Antibody Fv substitutions against a YgjP-like metallopeptidase domain-containing protein

Target, the YgjP-like protein: MQVRPSTDEARCREILDAWYRDQIREALPALMAKWEPVVGVKAARVFVQRMKTKWGGCNPASRAIRLNTDLAKKPAECLEYIVVHEMTHLLEPTHNARFTALMDLFLPQWQHLRKLLNELPVRHEEWDY

Starting Fv: VH: QVQLQESGPGLVKPSETLSLTCTVSGFSVFKKFLHWVRQAPGKGLEWLGVILSKDFQEYNTPFTSRLTISVDTSKNQFSLKLSSVTAADTAVYYCAREAKTYLDHWGQGTLVTVSS VL: EIVLTQSPDFQSVTPKEKVTITCRASQSVKKNLHWYQQKPDQSPKLLIKHASESASGIPSRFSGSGSGTDFTLTINSLEAEDAATYYCQQGYSDLATFGQGTKLEIK

Computed backbone of the complex, before any changes:
């Protein structure tokens, strides 16, 4: 990464971020239609935004789900995994044995997908999923 | 309408196995946390255990050696077996559905008496 | 194991009075504390979920508060139909537990 970004570099980064956001937002309707019935929940809002330290987030009280724009840089099944992961937090807020048991039922391959997501083709902070 | 209904013998002899079934309508038992709770006459509620699947159950500590909870998705039922019963196991037994860690729907309860 | 201790065990109350029932957890359960009402010969009925959220169809005179280890159920203007036993339950751990109950009688 350059240490002295120009105005043109900042604008290019903004255009790429918008494009990544659009890729995720284009995929979202199908993912929500598929997974809301399976998990048995309804998200109130879904936000797509760049995040420094997490691939996603969930606020169970407001039923808001957040998805990192960087998921557009990963295989499509990683986005699907994060959607299911954050939806499951609407049933179980804590990463405990109950959460693991739900994920095993909803998306049996989830641990493989977590491993895939944590490989380093893109710079990111540590995840504890 | 969400409904849960307990069924099984009301009288069980000491040392035998108490067996109850909860029949569910208005929702599928699949992918739900489903609970058994009991209440001895004149006493408080005692949580017995929970099931999510054939691979995930949790039991209250005093019951880990005697209690089995199972689920049958095809019949939309879940069941309780309590082995080696004594008079201390006389209680009203409730099945209940969990929502977000709370029990939002309960069966009407069934009294099981352990007596000779 | 998380132990829930309710207070009082029993209270005789006059209609229209404010009634307060407490539940103390042996360790933090955050907001994962729920309240149930059980009338004689009936199943328990959910009143309050997640410390302070009213369940569907519950009269506004019932309210809950607290977090961590100390929780309160309040009945602001008691009615005769509120004579019942009240239980708290924690959903924080994999092993749910109930308080011992608080019985309310009407004078």
């Amino acid at each position: 990464m350059q240490v002295r970004p120009s105005t043109d570099e900042a604008r290019c980064r903004e255009i790429l971020d918008a494009w990544y956001r659009d890729q995720i937002r284009e995929a979202l309707p199908a993912l929500m239609a598929k997974w809301e019935p399976v998990v048995g929940v309804k998200a109130a809002r879904v936000f797509v935004q760049r995040m420094k330290t997490k691939w996603g987030g969930c606020n169970p009280a407001s039923r808001a789900i957040r998805l990192n724009t960087d998921l557009a840089k990963k295989p499509a099944e990683c986005l699907e995994y994060i959607v299911v992961h954050e939806m499951t937090h609407l049933l179980e807020p804590t990463h405990n044995a109950r959460f693991t048991a739900l994920m095993d039922l909803f998306l049996p391959q989830w641990q493989h997908l977590r491993k895939l997501l944590n490989e380093l083709p893109v710079r990111h902070e540590e995840w504890d999923y | 309408q969400v409904q849960l209904q307990e069924s099984g013998p009301g009288l069980v002899k000491p040392s035998e196995t108490l067996s109850l079934t909860c029949t569910v309508s208005g929702f599928s038992v699949f992918k739900k946390f489903l609970h058994w709770v009991r209440q001895a006459p004149g006493k408080g509620l005692e949580w017995l255990g929970v099931i999510l699947s054939k691979d995930f159950q949790e039991y209250n500590t005093p019951f880990t050696s005697r209690l089995t909870i199972s689920v049958d998705t095809s019949k939309n039922q879940f069941s309780l077996k309590l082995s080696s019963v004594t008079a201390a196991d006389t209680a009203v037994y409730y099945c209940a559905r969990e929502a977000k860690t709370y029990l939002d729907h309960w069966g009407q309860g069934t009294l099981v008496t352990v007596s000779s | 194991e998380i132990v829930l201790t309710q207070s009082p065990d029993f209270q005789s109350v006059t209609p229209k009075e404010k009634v307060t029932i407490t539940c103390r957890a042996s360790q933090s359960v955050k907001k994962n504390l729920h309240w149930y009402q059980q009338k004689p010969d009936q199943s328990p009925k959910l009143l309050i979920k997640h410390a302070s959220e009213s369940a569907s169809g519950i009269p506004s005179r019932f309210s809950g508060s607290g977090s961590g280890t100390d929780f309160t159920l309040t009945i602001n203007s008691l009615e005769a139909e509120d004579a019942a036993t009240y239980y708290c339950q924690q959903g924080y751990s994999d092993l749910a537990t109930f308080g011992q109950g608080t019985k309310l009688e009407i004078k």

The site was a largely helical patch where target R98 lay beside the nonpolar A97, A101, L102, L105 and F106. Heavy E98 formed a salt bridge with target R98, which heavy F33, heavy F56 and light D94 also touched. Heavy K31, L52 and S53 met the nonpolar stretch.

All structures and binding effects described here were computed rather than measured. Binder residues are labelled heavy or light and numbered sequentially along each chain, not by an antibody scheme.

Round 1. The predicted verdict on heavy T101→R was improved binding, and it entered the working design. In CDR-H3, threonine had only grazed target E92 and R98, whereas the longer arginine packed against R98 despite their like charges. Heavy F30 gained contact with target L105, and heavy K31 with target V38 and V39, while light D94 lost its packing on target R98. The added packing may have outweighed the repulsion.

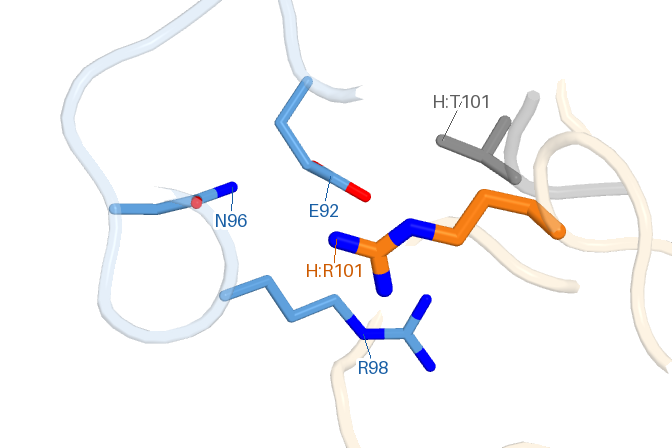
Heavy T101→R beside target E92, N96 and R98, with the old side chain gray, the new one orange and target residues blue. Dashes in these pictures mark polar contacts in a single prediction; the description keeps to bonds found in a majority of the models.

Round 2. Heavy F30→K was expected to leave binding about as it was, and was not kept. This CDR-H1 position lost its contact with target L105, and heavy K31 left target V38 and V39, suggesting that these contacts contributed little at this stage.

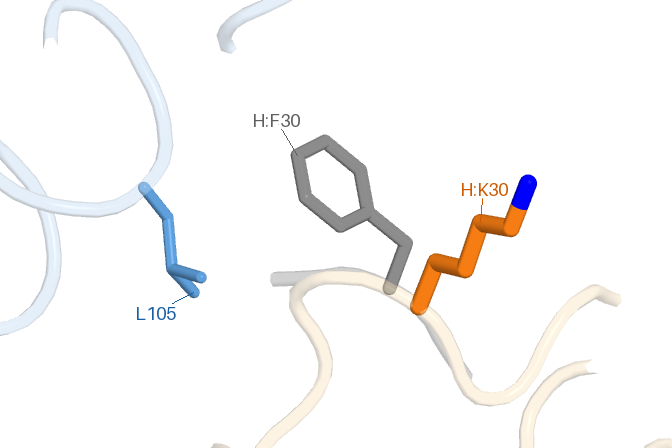
Heavy F30→K beside target L105.

Round 3. When heavy F33→D was introduced, the modelled complex was far weaker, so phenylalanine stayed. Its ring, in CDR-H1, had rested on target R98 and L102. The variant could not be placed reliably, but a short carboxylate would probably replace little of that packing.

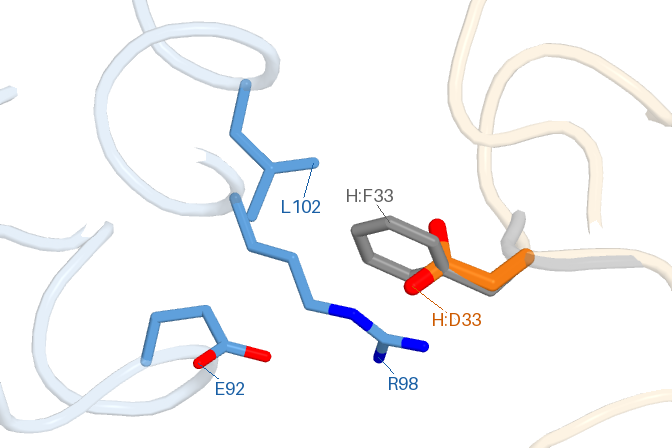
Heavy F33→D, laid onto the earlier design's pose, with target E92, R98 and L102.

Round 4. The computed verdict on heavy A99→F was better binding, and it was carried forward. Alanine in CDR-H3 had made no lasting contact, while phenylalanine reached target L91, probably burying more nonpolar surface. Heavy K31 also replaced heavy F30 against target L105 and let go of target V39.

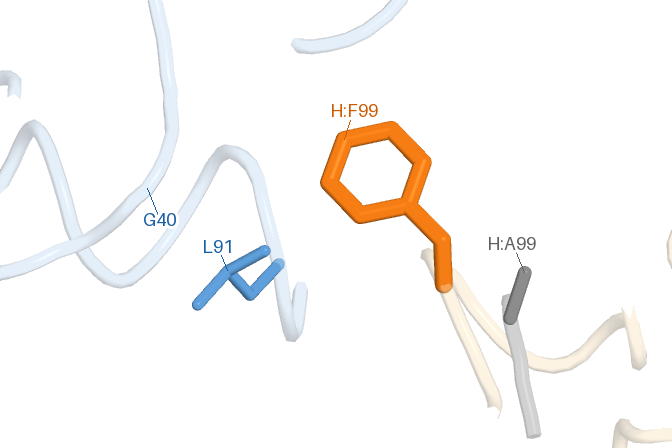
Heavy A99→F near target G40 and L91.

Round 5. Heavy E98→Y was expected to weaken binding greatly, and was set aside. The CDR-H3 glutamate had paired with target R98, although it sat near the like-charged target E92. No dependable pose emerged for the variant, so blaming the lost salt bridge remained an inference.

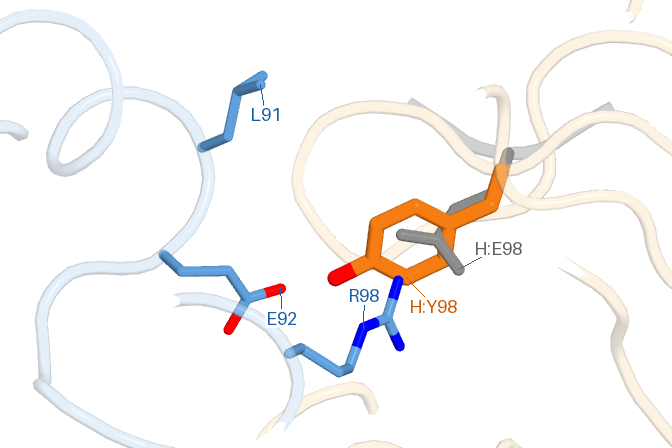
Heavy E98→Y, superimposed on the earlier design's pose, with target L91, E92 and R98.

Round 6. With heavy F33→Y, the predicted complex was much weaker, and the working design stood. Tyrosine added only a hydroxyl to the ring that had lain against target R98 and L102. The variant's placement was uncertain, but the spot may have had no room for that polar group.

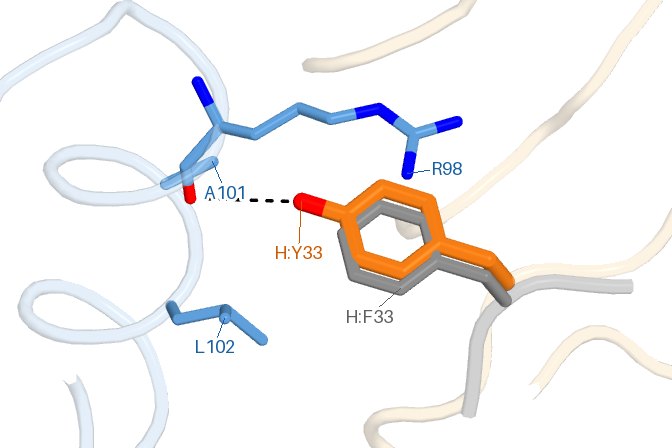
Heavy F33→Y with target R98, A101 and L102.

Round 7. For heavy F56→R, the predicted verdict was far worse binding, and it was dropped. The CDR-H2 ring had covered target A97, R98 and A101, but arginine merely brushed A97. Nearby contacts rearranged, with heavy L52 shifting from target A101 to A97 and heavy K31 leaving target V38 and F106. Lost packing and a positive charge near target R98 plausibly both hurt.

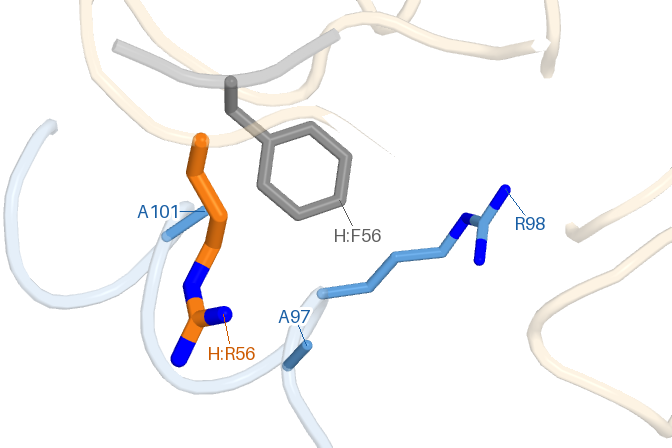
Heavy F56→R with target A97, R98 and A101.

Round 8. Heavy K31→G was expected to improve binding, and joined the working design. Lysine in CDR-H1 had packed against target V38, L105 and F106, while glycine only skimmed target L102, L105 and F106. However, heavy F30 now settled on target L105 and F106, so removing the lysine may have made way for a better nonpolar partner.

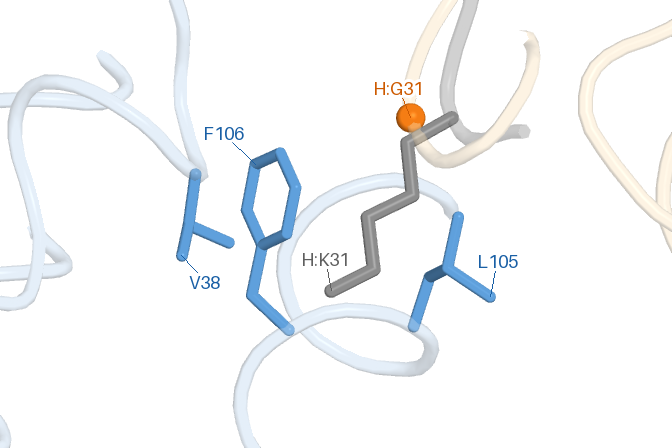
Heavy K31→G near target V38, L105 and F106.

Round 9. When heavy F33→Q was introduced, the computed complex was far weaker, and the substitution was discarded. Glutamine packed against target R98 and hydrogen-bonded to it, but lost the ring's contact with target L102. Heavy L52 also came off target L105. The polar bond apparently could not repay the lost packing.

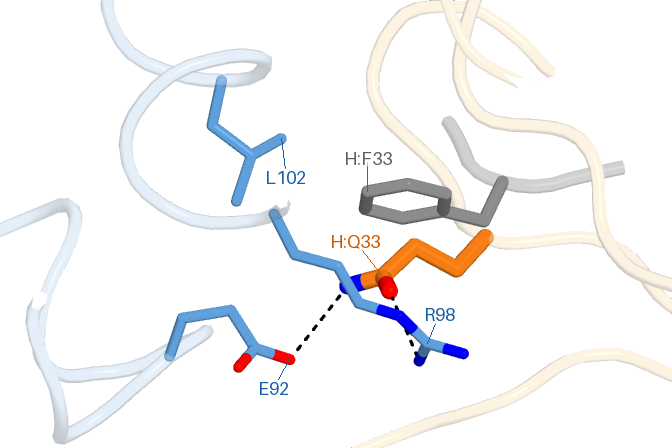
Heavy F33→Q with target E92, R98 and L102.

Round 10. The modelled verdict on heavy F33→I was much poorer binding, so it was not adopted. Isoleucine kept contact with target R98 but missed L102, and heavy L52 again lost target L105. Nonpolar character alone seemed insufficient without the ring's reach and shape.

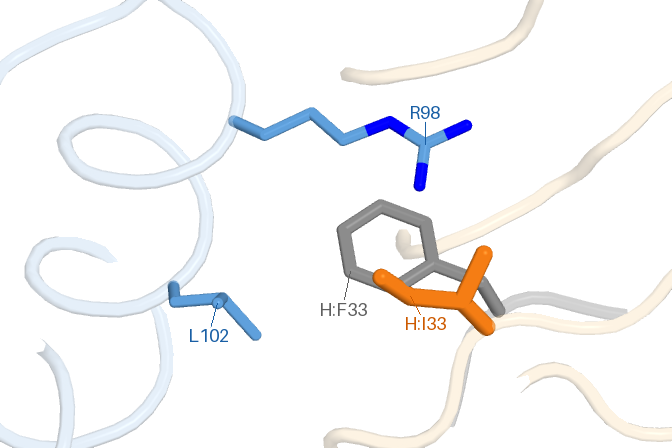
Heavy F33→I with target R98 and L102.

Round 11. Heavy E98→Q was expected to weaken binding, and glutamate stayed. The salt bridge to target R98 became a hydrogen bond, and light D94 gained a backbone hydrogen bond with the same arginine. Because glutamine is close to glutamate in size, the result pointed to the charge as important.

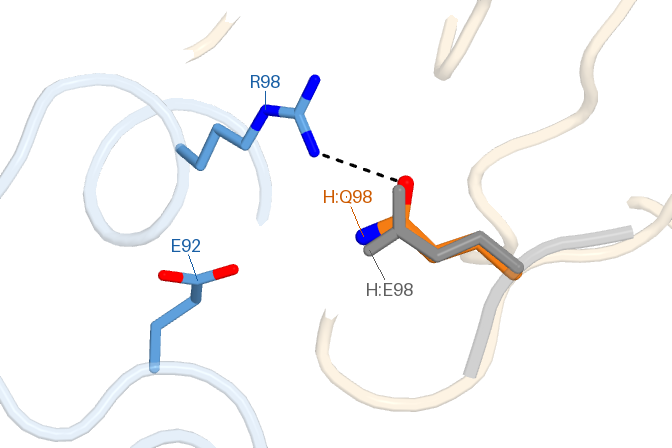
Heavy E98→Q beside target E92 and R98.

Round 12. With heavy F56→E, the predicted complex was weaker, and the ring was retained. Of its three target partners, A97, R98 and A101, glutamate kept only A101. The penalty was smaller than for arginine earlier, perhaps because an acid was better tolerated near target R98.

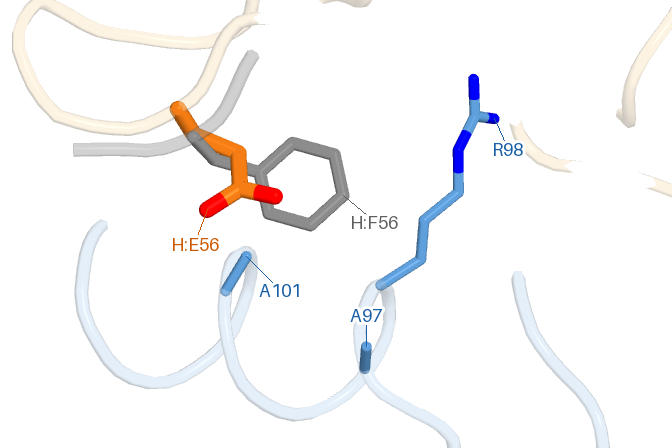
Heavy F56→E with target A97, R98 and A101.

Round 13. The computed verdict on light D94→Y was roughly steady binding, leaving the working design unchanged. The CDR-L3 aspartate had by now formed a salt bridge with target R98. Tyrosine instead packed against target A97 and R98 and hydrogen-bonded to the A97 backbone, apparently an even trade.

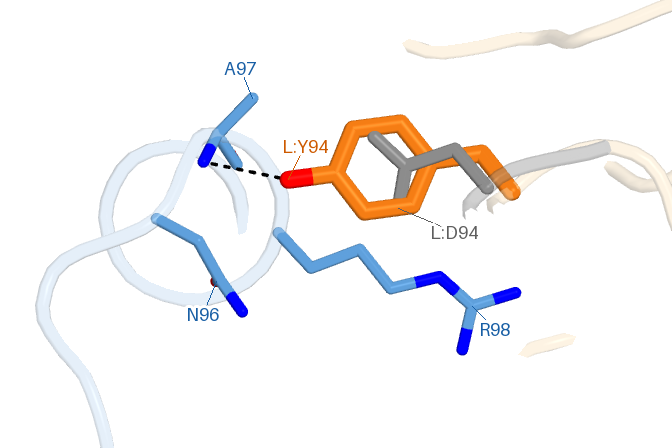
Light D94→Y near target N96, A97 and R98.

Round 14. Heavy V50→I was expected to leave binding much the same, and was not taken up. Both side chains at this CDR-H2 position made only glancing contact with target R98, so the extra carbon seemed to add nothing useful.

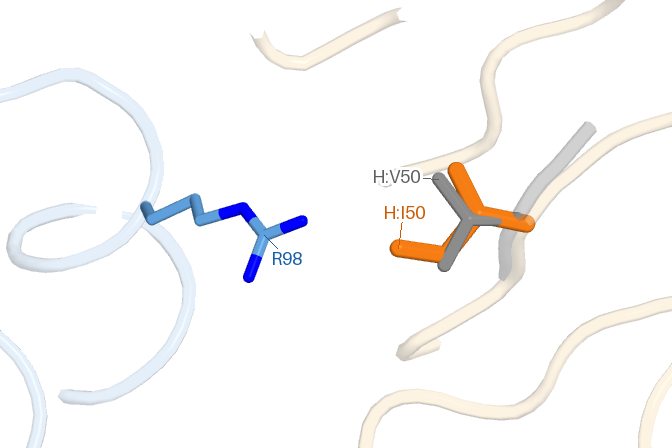
Heavy V50→I beside target R98.

Round 15. When heavy G31→N was introduced, the modelled complex was far weaker, so glycine remained. Where glycine had hardly touched the target, asparagine hydrogen-bonded to the backbone of target V38 and V39 and packed against F106. Heavy F99, however, lost target L91. That loss or strain in the loop may have contributed, though the contacts did not fully explain so large a drop.

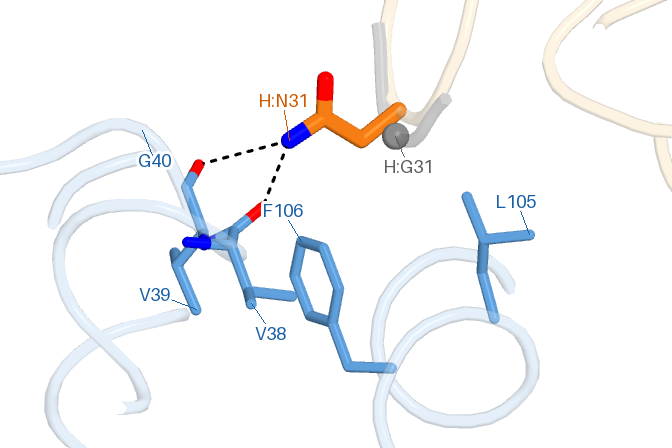
Heavy G31→N with target V38, V39, G40, L105 and F106.

Round 16. For light L95→V, the predicted verdict was essentially unchanged binding, and leucine was kept. Neither side chain at this CDR-L3 position made persistent contact with the target.

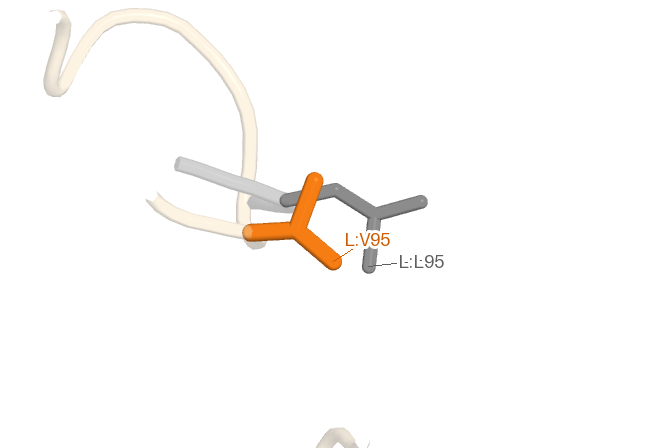
Light L95→V, with no target residue close enough to be drawn.

The best design combined heavy T101→R, A99→F and K31→G. It was predicted to bind far better than the start, with a confidently modelled interface.

Final Fv: VH: QVQLQESGPGLVKPSETLSLTCTVSGFSVFGKFLHWVRQAPGKGLEWLGVILSKDFQEYNTPFTSRLTISVDTSKNQFSLKLSSVTAADTAVYYCAREFKRYLDHWGQGTLVTVSS VL: EIVLTQSPDFQSVTPKEKVTITCRASQSVKKNLHWYQQKPDQSPKLLIKHASESASGIPSRFSGSGSGTDFTLTINSLEAEDAATYYCQQGYSDLATFGQGTKLEIK

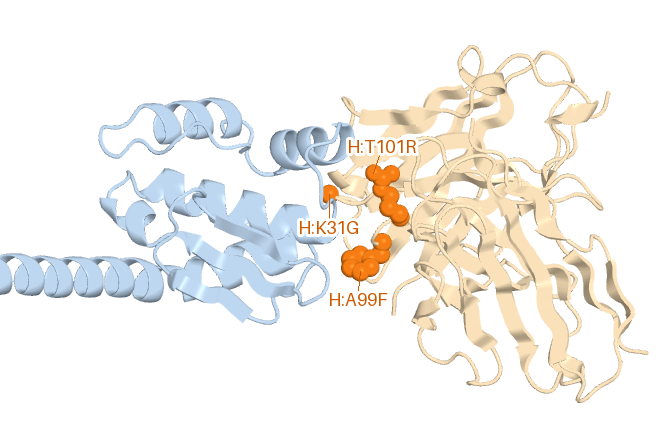
The whole final complex, with the target pale blue, the binder pale orange and side chains that differ from the start as orange spheres.

Overall, the predictions favored a binder that surrounded target R98 and covered the nonpolar surface beside it. Phenylalanine was preferred at heavy 33, spanning target R98 and L102, and at heavy 56, covering target A97, R98 and A101. Glutamate at heavy 98 supplied the opposite charge. Arginine suited heavy 101, where in the final model it packed against target R98 and formed a salt bridge with target E92.

Around that core, the models favored phenylalanine at heavy 99 for target L91, and glycine at heavy 31, with heavy F30 lying on target L105 and F106. Heavy L52 and S53 also contacted the nonpolar stretch but were never varied. Heavy 50, light 94 and light 95 each tolerated the one substitution tried.

The predictions argued against replacing heavy F33, even with tyrosine, and against a charge at heavy 56, a neutral residue at heavy 98 or asparagine at heavy 31. New hydrogen bonds did not rescue predicted binding in the variants that gave up nonpolar packing.